# Nanobody design against a Photobacterium SPOR domain-containing protein

Target, a SPOR domain-containing protein from Photobacterium: MVESREPQKASYEFAAAPETGFTVQVLGLSQNNGFAPYVAKLPGQQPVWINQKTYREKPWYTLLYGHFKTVEEAQAAIQQLPGDIQSFGPFVRSLAKIHQSPEPKLTKVN

Starting nanobody, numbered sequentially along its chain: QVQLVESGGGLVQAEGSLRLSCLVSGDIGSDYSMGWYRQAPGKQREFVARIDNEDYTFYADSVRGRFTISKDNSKKTLYLQMGSLQPEDTAVYYCRLNSLGQYWGQGTQVTVSS

In silico complex, binder last:
Amino acid sequence: MVESREPQKASYEFAAAPETGFTVQVLGLSQNNGFAPYVAKLPGQQPVWINQKTYREKPWYTLLYGHFKTVEEAQAAIQQLPGDIQSFGPFVRSLAKIHQSPEPKLTKVN
Amino acid sequence: QVQLVESGGGLVQAEGSLRLSCLVSGDIGSDYSMGWYRQAPGKQREFVARIDNEDYTFYADSVRGRFTISKDNSKKTLYLQMGSLQPEDTAVYYCRLNSLGQYWGQGTQVTVSS
């Protein structure tokens, strides 16, 4: 094997998932196969992640939109989302708290 | 299964007050937002207020200073104290939960007479 270009898993997750600031939790699903139509409606200038977490021994998935310095910036971003997305009840989450969970598994989807 | 049941709606005169309640049942997890939305006839459902599990609140500009959202964890109840009500506040008010999943209540009618 001449070329050793293995994926840099740790650097990929670090580059894709900032540990400070705020994001917007858009919605959650019990399966990781239903987010595509909602991702397509999100503004393209912000990063988008799916966070896999375990709740009562079952997987749950939440769609996270954006990386913002302040709660106020994140709240303003919610107001710019399409109305059908806003109807899910998006809310601001701290990225530091998301990373403090026992099993953070953030995957960038854009 | 999560269920949300609103109560406290009714008819009130302008400048009056009402308190809406939303009783939450089922397992909602530790990271969530609860809130109120409203829908007037012929309009899209619009955000009113929300409160999260850390008690941070956020209000629509049209209700800021007049409405107060709160929750009582021991009673599993979300509240909306509405003051200085105007006819423009007339709508069906819906309790909203965003947590592991997304849930709506059935709605409660608020009518503000002029």
């Amino acid at each position: 094997m001449v070329e050793s270009r293995e994926p840099q898993k740790a650097s990929y997750e670090f580059a894709a998932a900032p540990e400070t600031g705020f994001t917007v939790q858009v919605l959650g699903l019990s399966q990781n196969n239903g987010f595509a139509p909602y991702v397509a409606k999100l503004p393209g200038q912000q990063p988008v992640w799916i966070n896999q977490k375990t709740y009562r021994e079952k997987p749950w998935y939440t769609l996270l939109y954006g990386h913002f310095k302040t709660v106020e910036e994140a709240q303003a971003a919610i107001q710019q989302l399409p109305g059908d997305i806003q109807s899910f009840g998006p809310f601001v989450r701290s990225l530091a708290k998301i990373h403090q969970s026992p099993e953070p598994k953030l995957t960038k989807v854009n | 299964q999560v269920q949300l049941v609103e109560s406290g709606g009714g008819l009130v005169q302008a400048e009056g007050s009402l308190r809406l309640s939303c009783l939450v049942s089922g397992d909602i997890g530790s990271d969530y937002s609860m809130g109120w939305y409203r829908q007037a006839p012929g309009k899209q459902r619009e955000f009113v207020a929300r409160i999260d599990n850390e008690d941070y609140t956020f209000y629509a500009d049209s209700v800021r200073g007049r409405f107060t959202i709160s929750k009582d964890n021991s009673k599993k109840t979300l509240y909306l104290q509405m003051g200085s009500l105007q006819p423009e506040d007339t709508a069906v008010y819906y309790c909203r939960l965003n947590s592991l999943g997304q849930y709506w209540g059935q709605g409660t009618q608020v009518t503000v007479s002029s």

All structures and outcomes here were predicted computationally, and none was checked by experiment.

## D31E

The first candidate carried D31E, which left predicted binding essentially unaffected. Binder Asp31, in CDR1, formed salt bridges with target Lys53 and Arg93 and lay against Arg93. Glutamate did the same, suggesting that this basic patch accepted either length of acidic side chain. The starting design remained the parent.

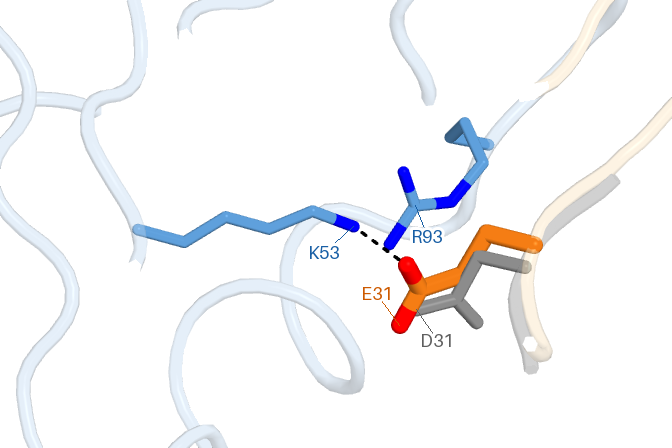
D31E beside target Lys53 and Arg93, with the old side chain gray, the new one orange and target residues blue. These views use one predicted model apiece and draw its polar contacts as dashes; the text follows the consensus of the predictions, so the two can differ.

## R96S and N98E

After R96S and N98E in CDR3, predicted affinity was far lower, and both were dropped. Binder Arg96 had hydrogen-bonded to the backbone of target Ser87 and rested on Phe88, while binder Asn98 had bonded to the target backbone at Val26 and Gly89. The candidate could not be placed reliably on the target, and the effects of the two replacements could not be separated.

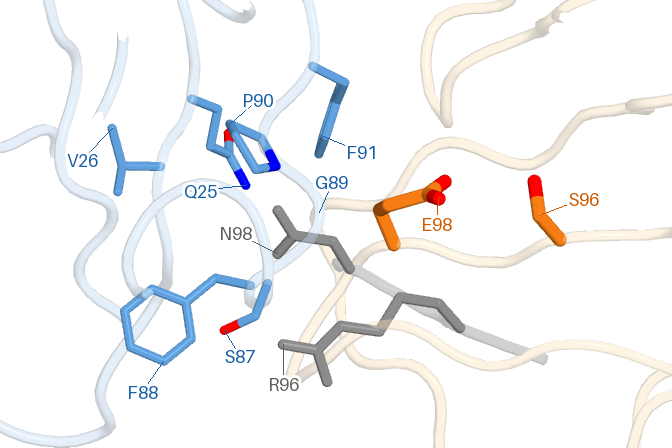
R96S and N98E with target Gln25, Val26 and Ser87 through Phe91.

## D27G and D31P

The variant with D27G and D31P was a weaker predicted binder than the parent and was set aside. Binder Asp27 had made a hydrogen bond to target Tyr55 and a salt bridge with Arg56, whereas glycine only grazed Tyr55. Binder Pro31 touched target Lys53, Phe91 and Arg93 but offered no charge. Removing CDR1 acids from a basic surface probably accounted for the loss.

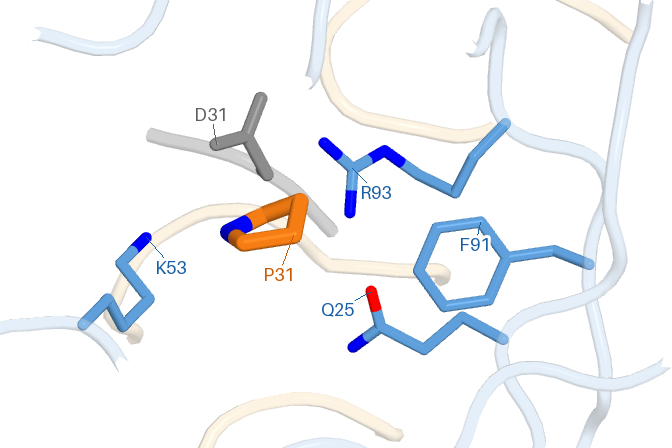
D31P with target Gln25, Lys53, Phe91 and Arg93.

## R50H and N98W

This candidate combined R50H and N98W, which greatly diminished predicted binding, so neither was kept. In the parent, CDR2 Arg50 hydrogen-bonded to target Gln75, and binder Asn98 sat against target Gly89 and Phe91. No dependable binding geometry emerged for the candidate. Tryptophan may have been too bulky so near the target backbone, although the histidine could also have contributed.

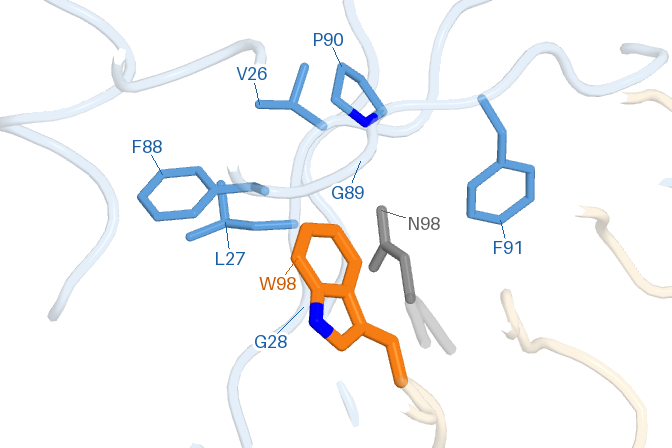
N98W with target Val26 through Gly28 and Phe88 through Phe91.

## Y32I and N98Q

After Y32I and N98Q, computed affinity was lower, and the parent stayed. Binder Ile32 lost the tyrosine's faint contact with target Phe91. Binder Gln98 kept the hydrogen bonds to the target backbone at Val26 and Gly89 and added one at Gln25, but no longer lay against Gly89. With CDR2 also gaining contacts, the interface offered no clear explanation for the decline.

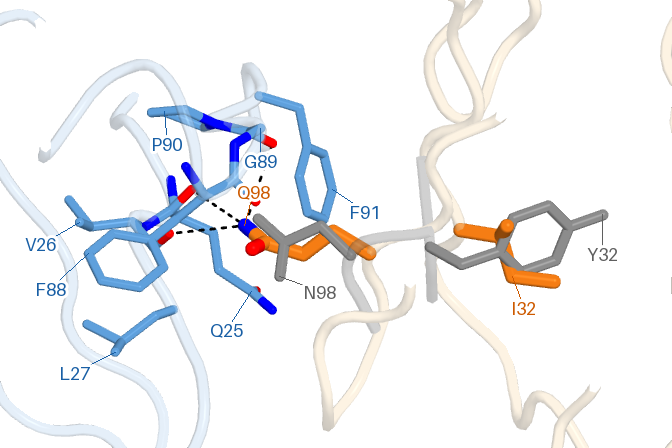
Y32I and N98Q with target residues including Gln25, Val26, Gly89 and Phe91.

## Y32M and E54Y

The variant with Y32M and E54Y was predicted to bind more weakly than the parent and was not retained. Binder Met32 brushed target Phe91, much as tyrosine had. In CDR2, Tyr54 exchanged the glutamate's salt bridge with target Lys97 for hydrophobic contact with Val71 and Val92, and binder Arg50 lost its hydrogen bond to target Gln75. The new packing apparently did not repay the polar losses.

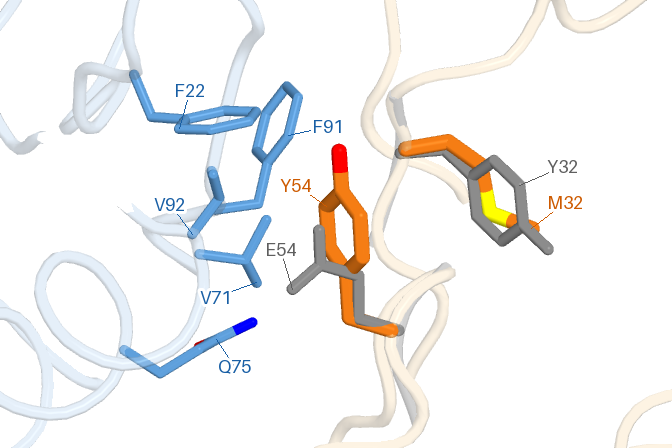
Y32M and E54Y near target Val71, Phe91 and Val92, with the old binder laid onto the new pose.

## G29M and N98M

Here G29M and N98M were examined, and modelled binding was sharply diminished. The backbone of binder Gly29 had hydrogen-bonded to target Tyr55. The candidate's placement was uncertain, but methionine lacks the amide with which binder Asn98 could engage the target backbone. Every longer residue at position 98 had accompanied a loss, suggesting limited room, though none was tested alone. The parent was unchanged.

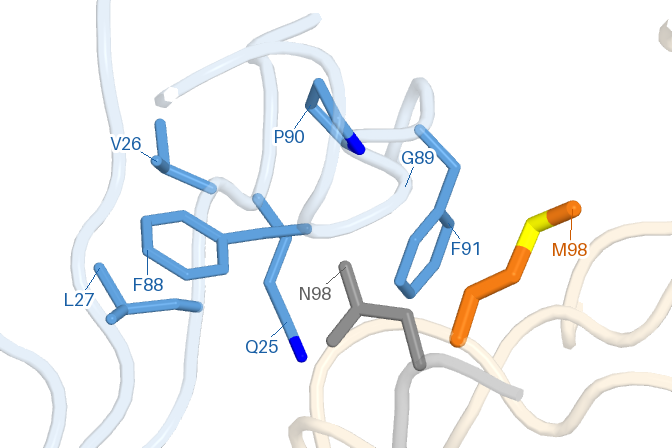
N98M with target Gln25 through Leu27 and Phe88 through Phe91.

## D52T and L100V

After D52T and L100V, predicted affinity was higher, and this candidate became the parent. Binder Asp52 had scarcely reached target Val92, whereas Thr52 settled against target Phe91, plausibly a better neighbor for a neutral side chain than for a carboxylate. In CDR3, Val100 preserved the leucine's contacts with target Tyr55 and Trp60.

Binder Glu54 also moved its salt bridge from target Lys97 to Arg93 and gained a hydrogen bond to the Ser94 backbone, while framework Tyr37 lost its bond to target Gln86. Neither replacement could be credited alone.

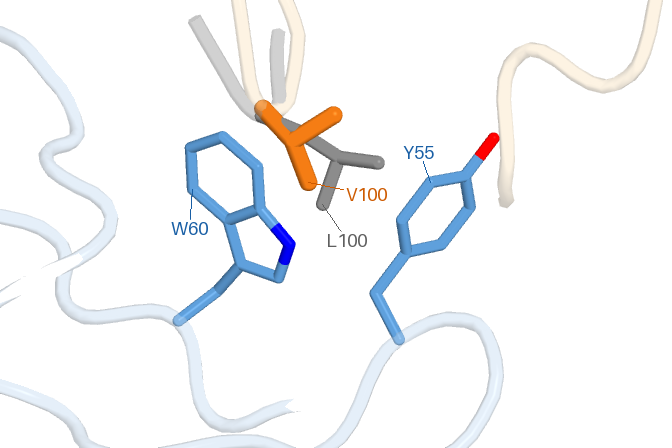
L100V with target Tyr55 and Trp60.

## Q102S

The Q102S variant was a weaker predicted binder than its new parent. Gln102, in CDR3, lay against target Phe88 and hydrogen-bonded to its backbone. Serine made no lasting contact, probably because it was too short to reach, and glutamine was retained.

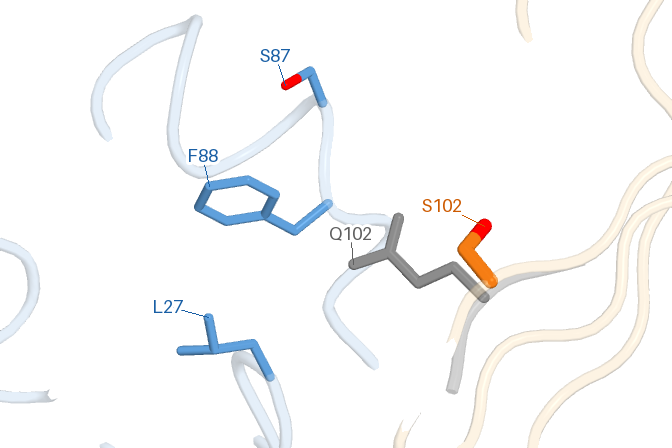
Q102S with target Leu27, Ser87 and Phe88.

## T52V

T52V was examined alone and greatly diminished predicted binding. Binder Thr52 had rested on target Phe91, but with valine no reliable complex was found. The two side chains have nearly the same shape, with a methyl replacing the hydroxyl, so threonine's polarity seemed to matter. The contacts did not reveal why. Thr52 stayed.

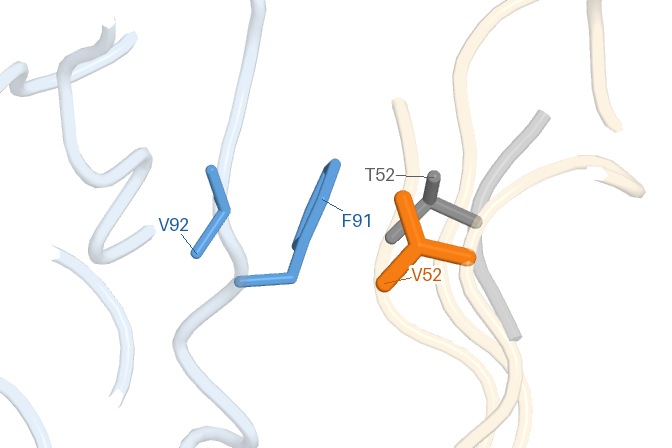
T52V with target Phe91 and Val92.

## E54D

After E54D, expected affinity was lower, and the parent kept Glu54. Aspartate preserved the salt bridge with target Arg93, the hydrogen bond to the Ser94 backbone and the contact with Lys97, but no longer lay against Ser94. Nearby, binder Tyr56 lost contact with target Val92. Since the charge was unchanged, glutamate's extra reach was the likely difference.

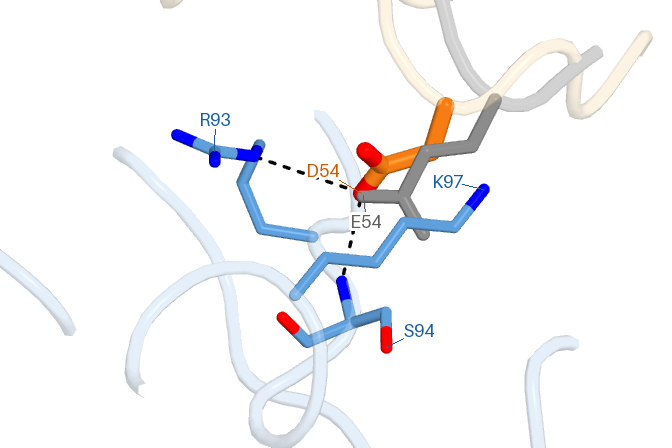
E54D with target Arg93, Ser94 and Lys97.

## Y56E

The Y56E variant was predicted to be a far weaker binder than the parent and was discarded. The ring of CDR2 Tyr56 had covered a hydrophobic patch formed by target Phe22, Val71 and Val92. Glutamate instead hydrogen-bonded to target Ser94 and touched Lys97. The nanobody shifted, and its Thr52 came away from target Phe91, suggesting that the aromatic ring had helped to anchor CDR2.

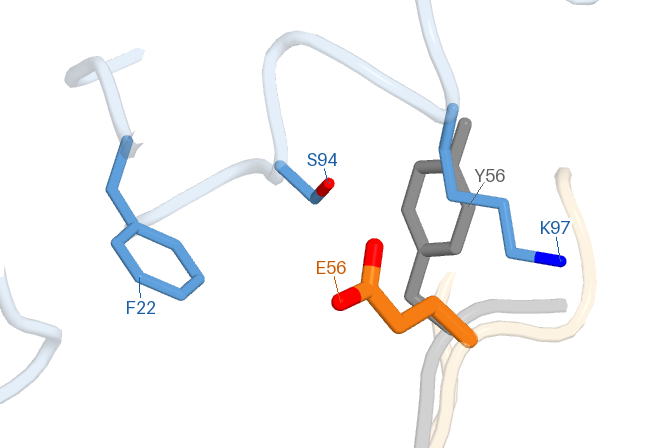
Y56E with target Phe22, Ser94 and Lys97, the old binder overlaid on the new pose.

## D31N and Y32I

This candidate paired D31N with Y32I, and computed binding was severely diminished. It had no trustworthy position on the target, and both replacements were dropped. Neutral asparagine could not reproduce the salt bridges from binder Asp31 to target Lys53 and Arg93, a plausible cause. However, Y32I had also appeared in an earlier loss, so binder Tyr32 may have mattered despite its marginal contact with target Phe91.

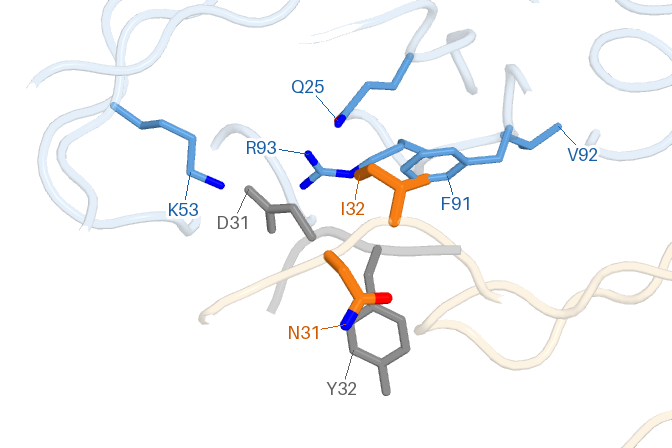
D31N and Y32I near target Lys53, Phe91 and Arg93, with the variant laid onto the earlier design's pose.

## F58D

After F58D, modelled affinity was higher, and the replacement was carried forward. Binder Phe58 had lain against target Gln75 and Gln79, both in a helix, while aspartate touched only Gln75. Binder Arg50 gained a hydrogen bond to the backbone of target Pro90, but binder Asp27 lost contacts with target Tyr55, and binder Glu54 lost its salt bridge with target Arg93. A small polar residue may have suited the glutamines better, though these mixed changes did not fully explain the gain.

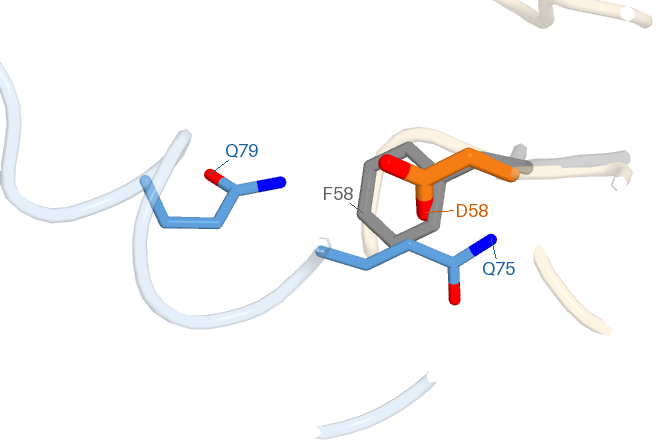
F58D with target Gln75 and Gln79.

## G29D and N98T

The variant with G29D and N98T was a stronger predicted binder than the parent and took its place. Binder Gly29 had no stable contact by this stage, whereas Asp29 formed a salt bridge with target Lys53 and leaned on Tyr55. Binder Thr98 traded the asparagine's hydrogen bonds to the target backbone at Phe88 and Gly89 for contact with Phe91.

The backbone of binder Ser99 also gained a bond to target Gln25, while binder Gln102 lost its bond to target Phe88. The added charge pair, the compact threonine or both could have produced the improvement.

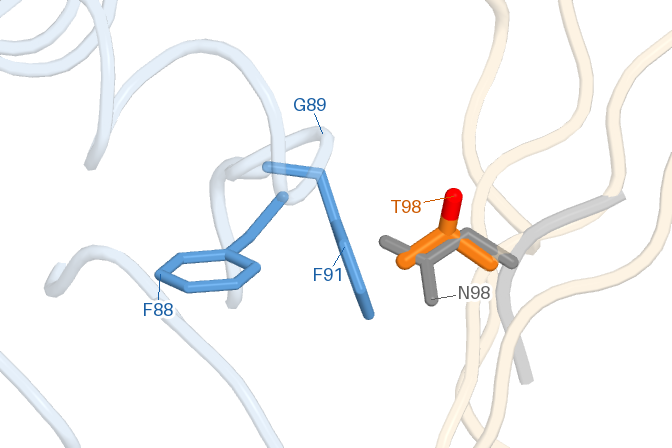
N98T with target Phe88, Gly89 and Phe91.

## T52D and D58L

Here T52D and D58L were examined. Predicted binding fell steeply, and neither was adopted. Binder Asp52 still touched target Phe91 and added a hydrogen bond to the Val92 backbone, and binder Leu58 still met target Gln75. However, binder Glu54 lost packing and a hydrogen bond at target Ser94. An acid beside the aromatic ring, or a hydrophobic residue returning to the polar helix surface, may have unsettled CDR2.

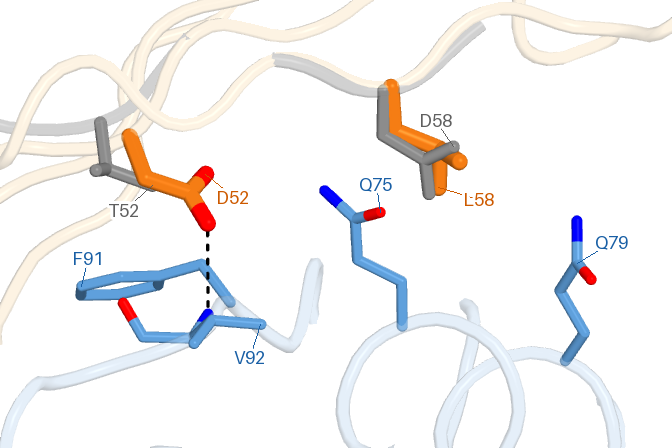
T52D and D58L with target Gln75, Gln79, Phe91 and Val92.

## D29S and E54D

After D29S and E54D, predicted affinity was lower, so the parent stood. Binder Ser29 kept contact with target Tyr55 but made a hydrogen bond to Lys53 in place of the salt bridge. Binder Asp54 paired with target Lys97 and gave up the glutamate's bonds to Ser94. Because E54D had already been unfavorable alone, the cost of D29S remained uncertain.

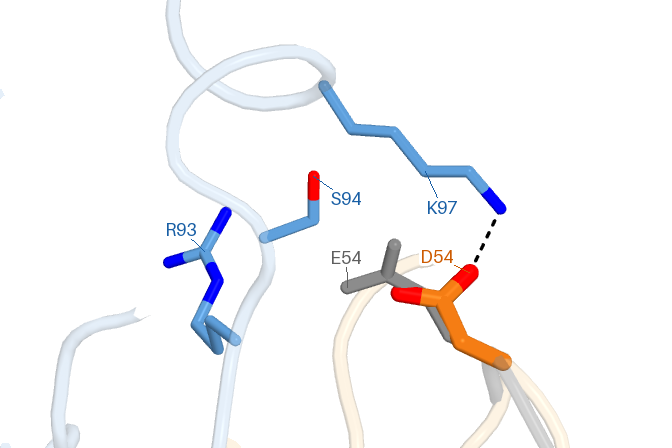
E54D with target Arg93, Ser94 and Lys97.

## Q102N

The Q102N variant was about level with the parent in predicted binding. Binder Gln102 rested against target Phe88, whereas asparagine hydrogen-bonded to that residue's backbone, and binder Thr98 gained contact with target Gly89. Either amide seemed able to engage this part of the target. The parent kept glutamine.

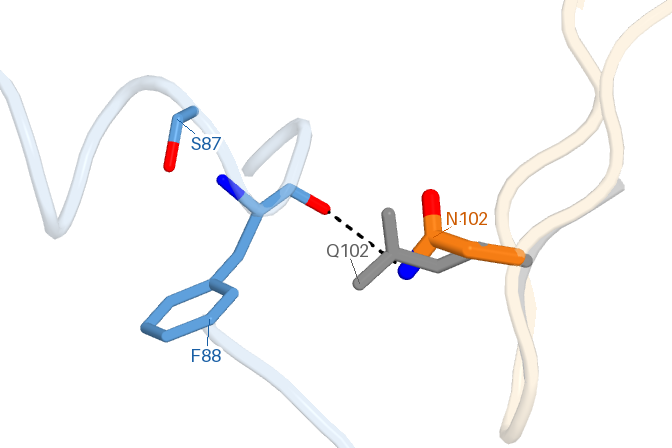
Q102N with target Ser87 and Phe88.

## I28V

This candidate carried I28V, which left expected binding essentially unaffected and was not adopted. Both side chains at this CDR1 position only skimmed target Tyr55, so removing a methyl group probably changed little at the interface.

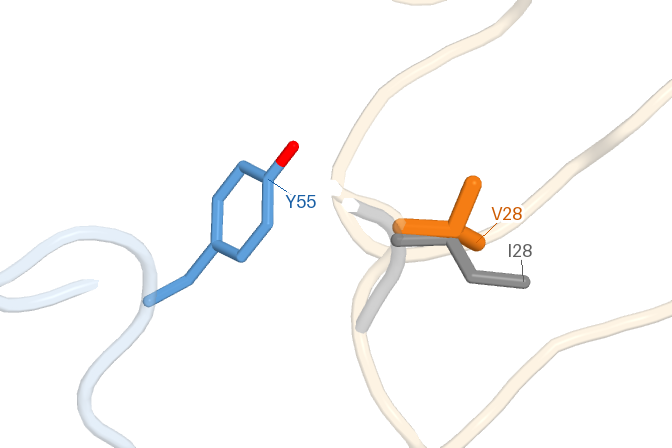
I28V with target Tyr55.

## G29D, D52T, F58D, N98T and L100V together

The best design overall carried these five replacements. It was predicted to bind far more strongly than the starting nanobody, and its interface was modelled with confidence.

Final sequence: QVQLVESGGGLVQAEGSLRLSCLVSGDIDSDYSMGWYRQAPGKQREFVARITNEDYTDYADSVRGRFTISKDNSKKTLYLQMGSLQPEDTAVYYCRLTSVGQYWGQGTQVTVSS

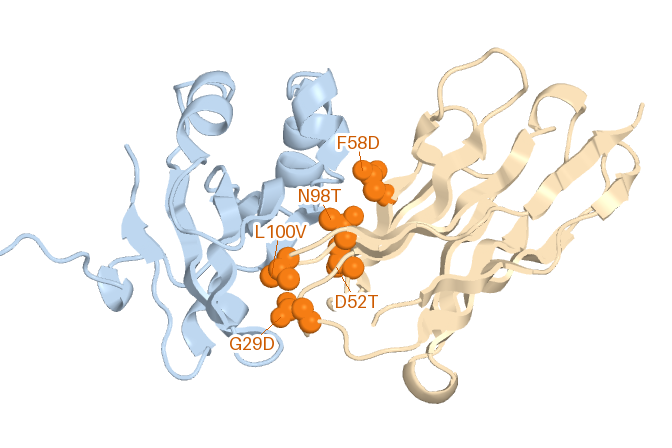
The whole final complex, with the target pale blue, the binder pale orange and side chains that differ from the start as orange spheres.

The predictions favored an acidic CDR1 facing the target's basic patch, with binder Asp29 paired to target Lys53 and binder Asp31 to both Lys53 and Arg93. Glutamate served about equally at position 31. Against target Phe91, they favored compact threonines at binder positions 52 and 98, although only position 52 was tested alone. Elsewhere in CDR3, Arg96 held the target backbone at Ser87 and Phe88, an aliphatic residue at 100 met target Tyr55 and Trp60, and either amide at 102 reached target Phe88.

In CDR2, the predictions favored the reach of Glu54 toward target Ser94 and Lys97, the aromatic Tyr56 over target Phe22, Val71 and Val92, and the small polar Asp58 beside target Gln75.

The clearest binder residues to avoid, each lowering predicted affinity on its own, were valine at 52, aspartate at 54, glutamate at 56 and serine at 102. On the less direct evidence of paired replacements, the predictions also disfavored removing the acid at 31 or placing anything longer than asparagine at 98.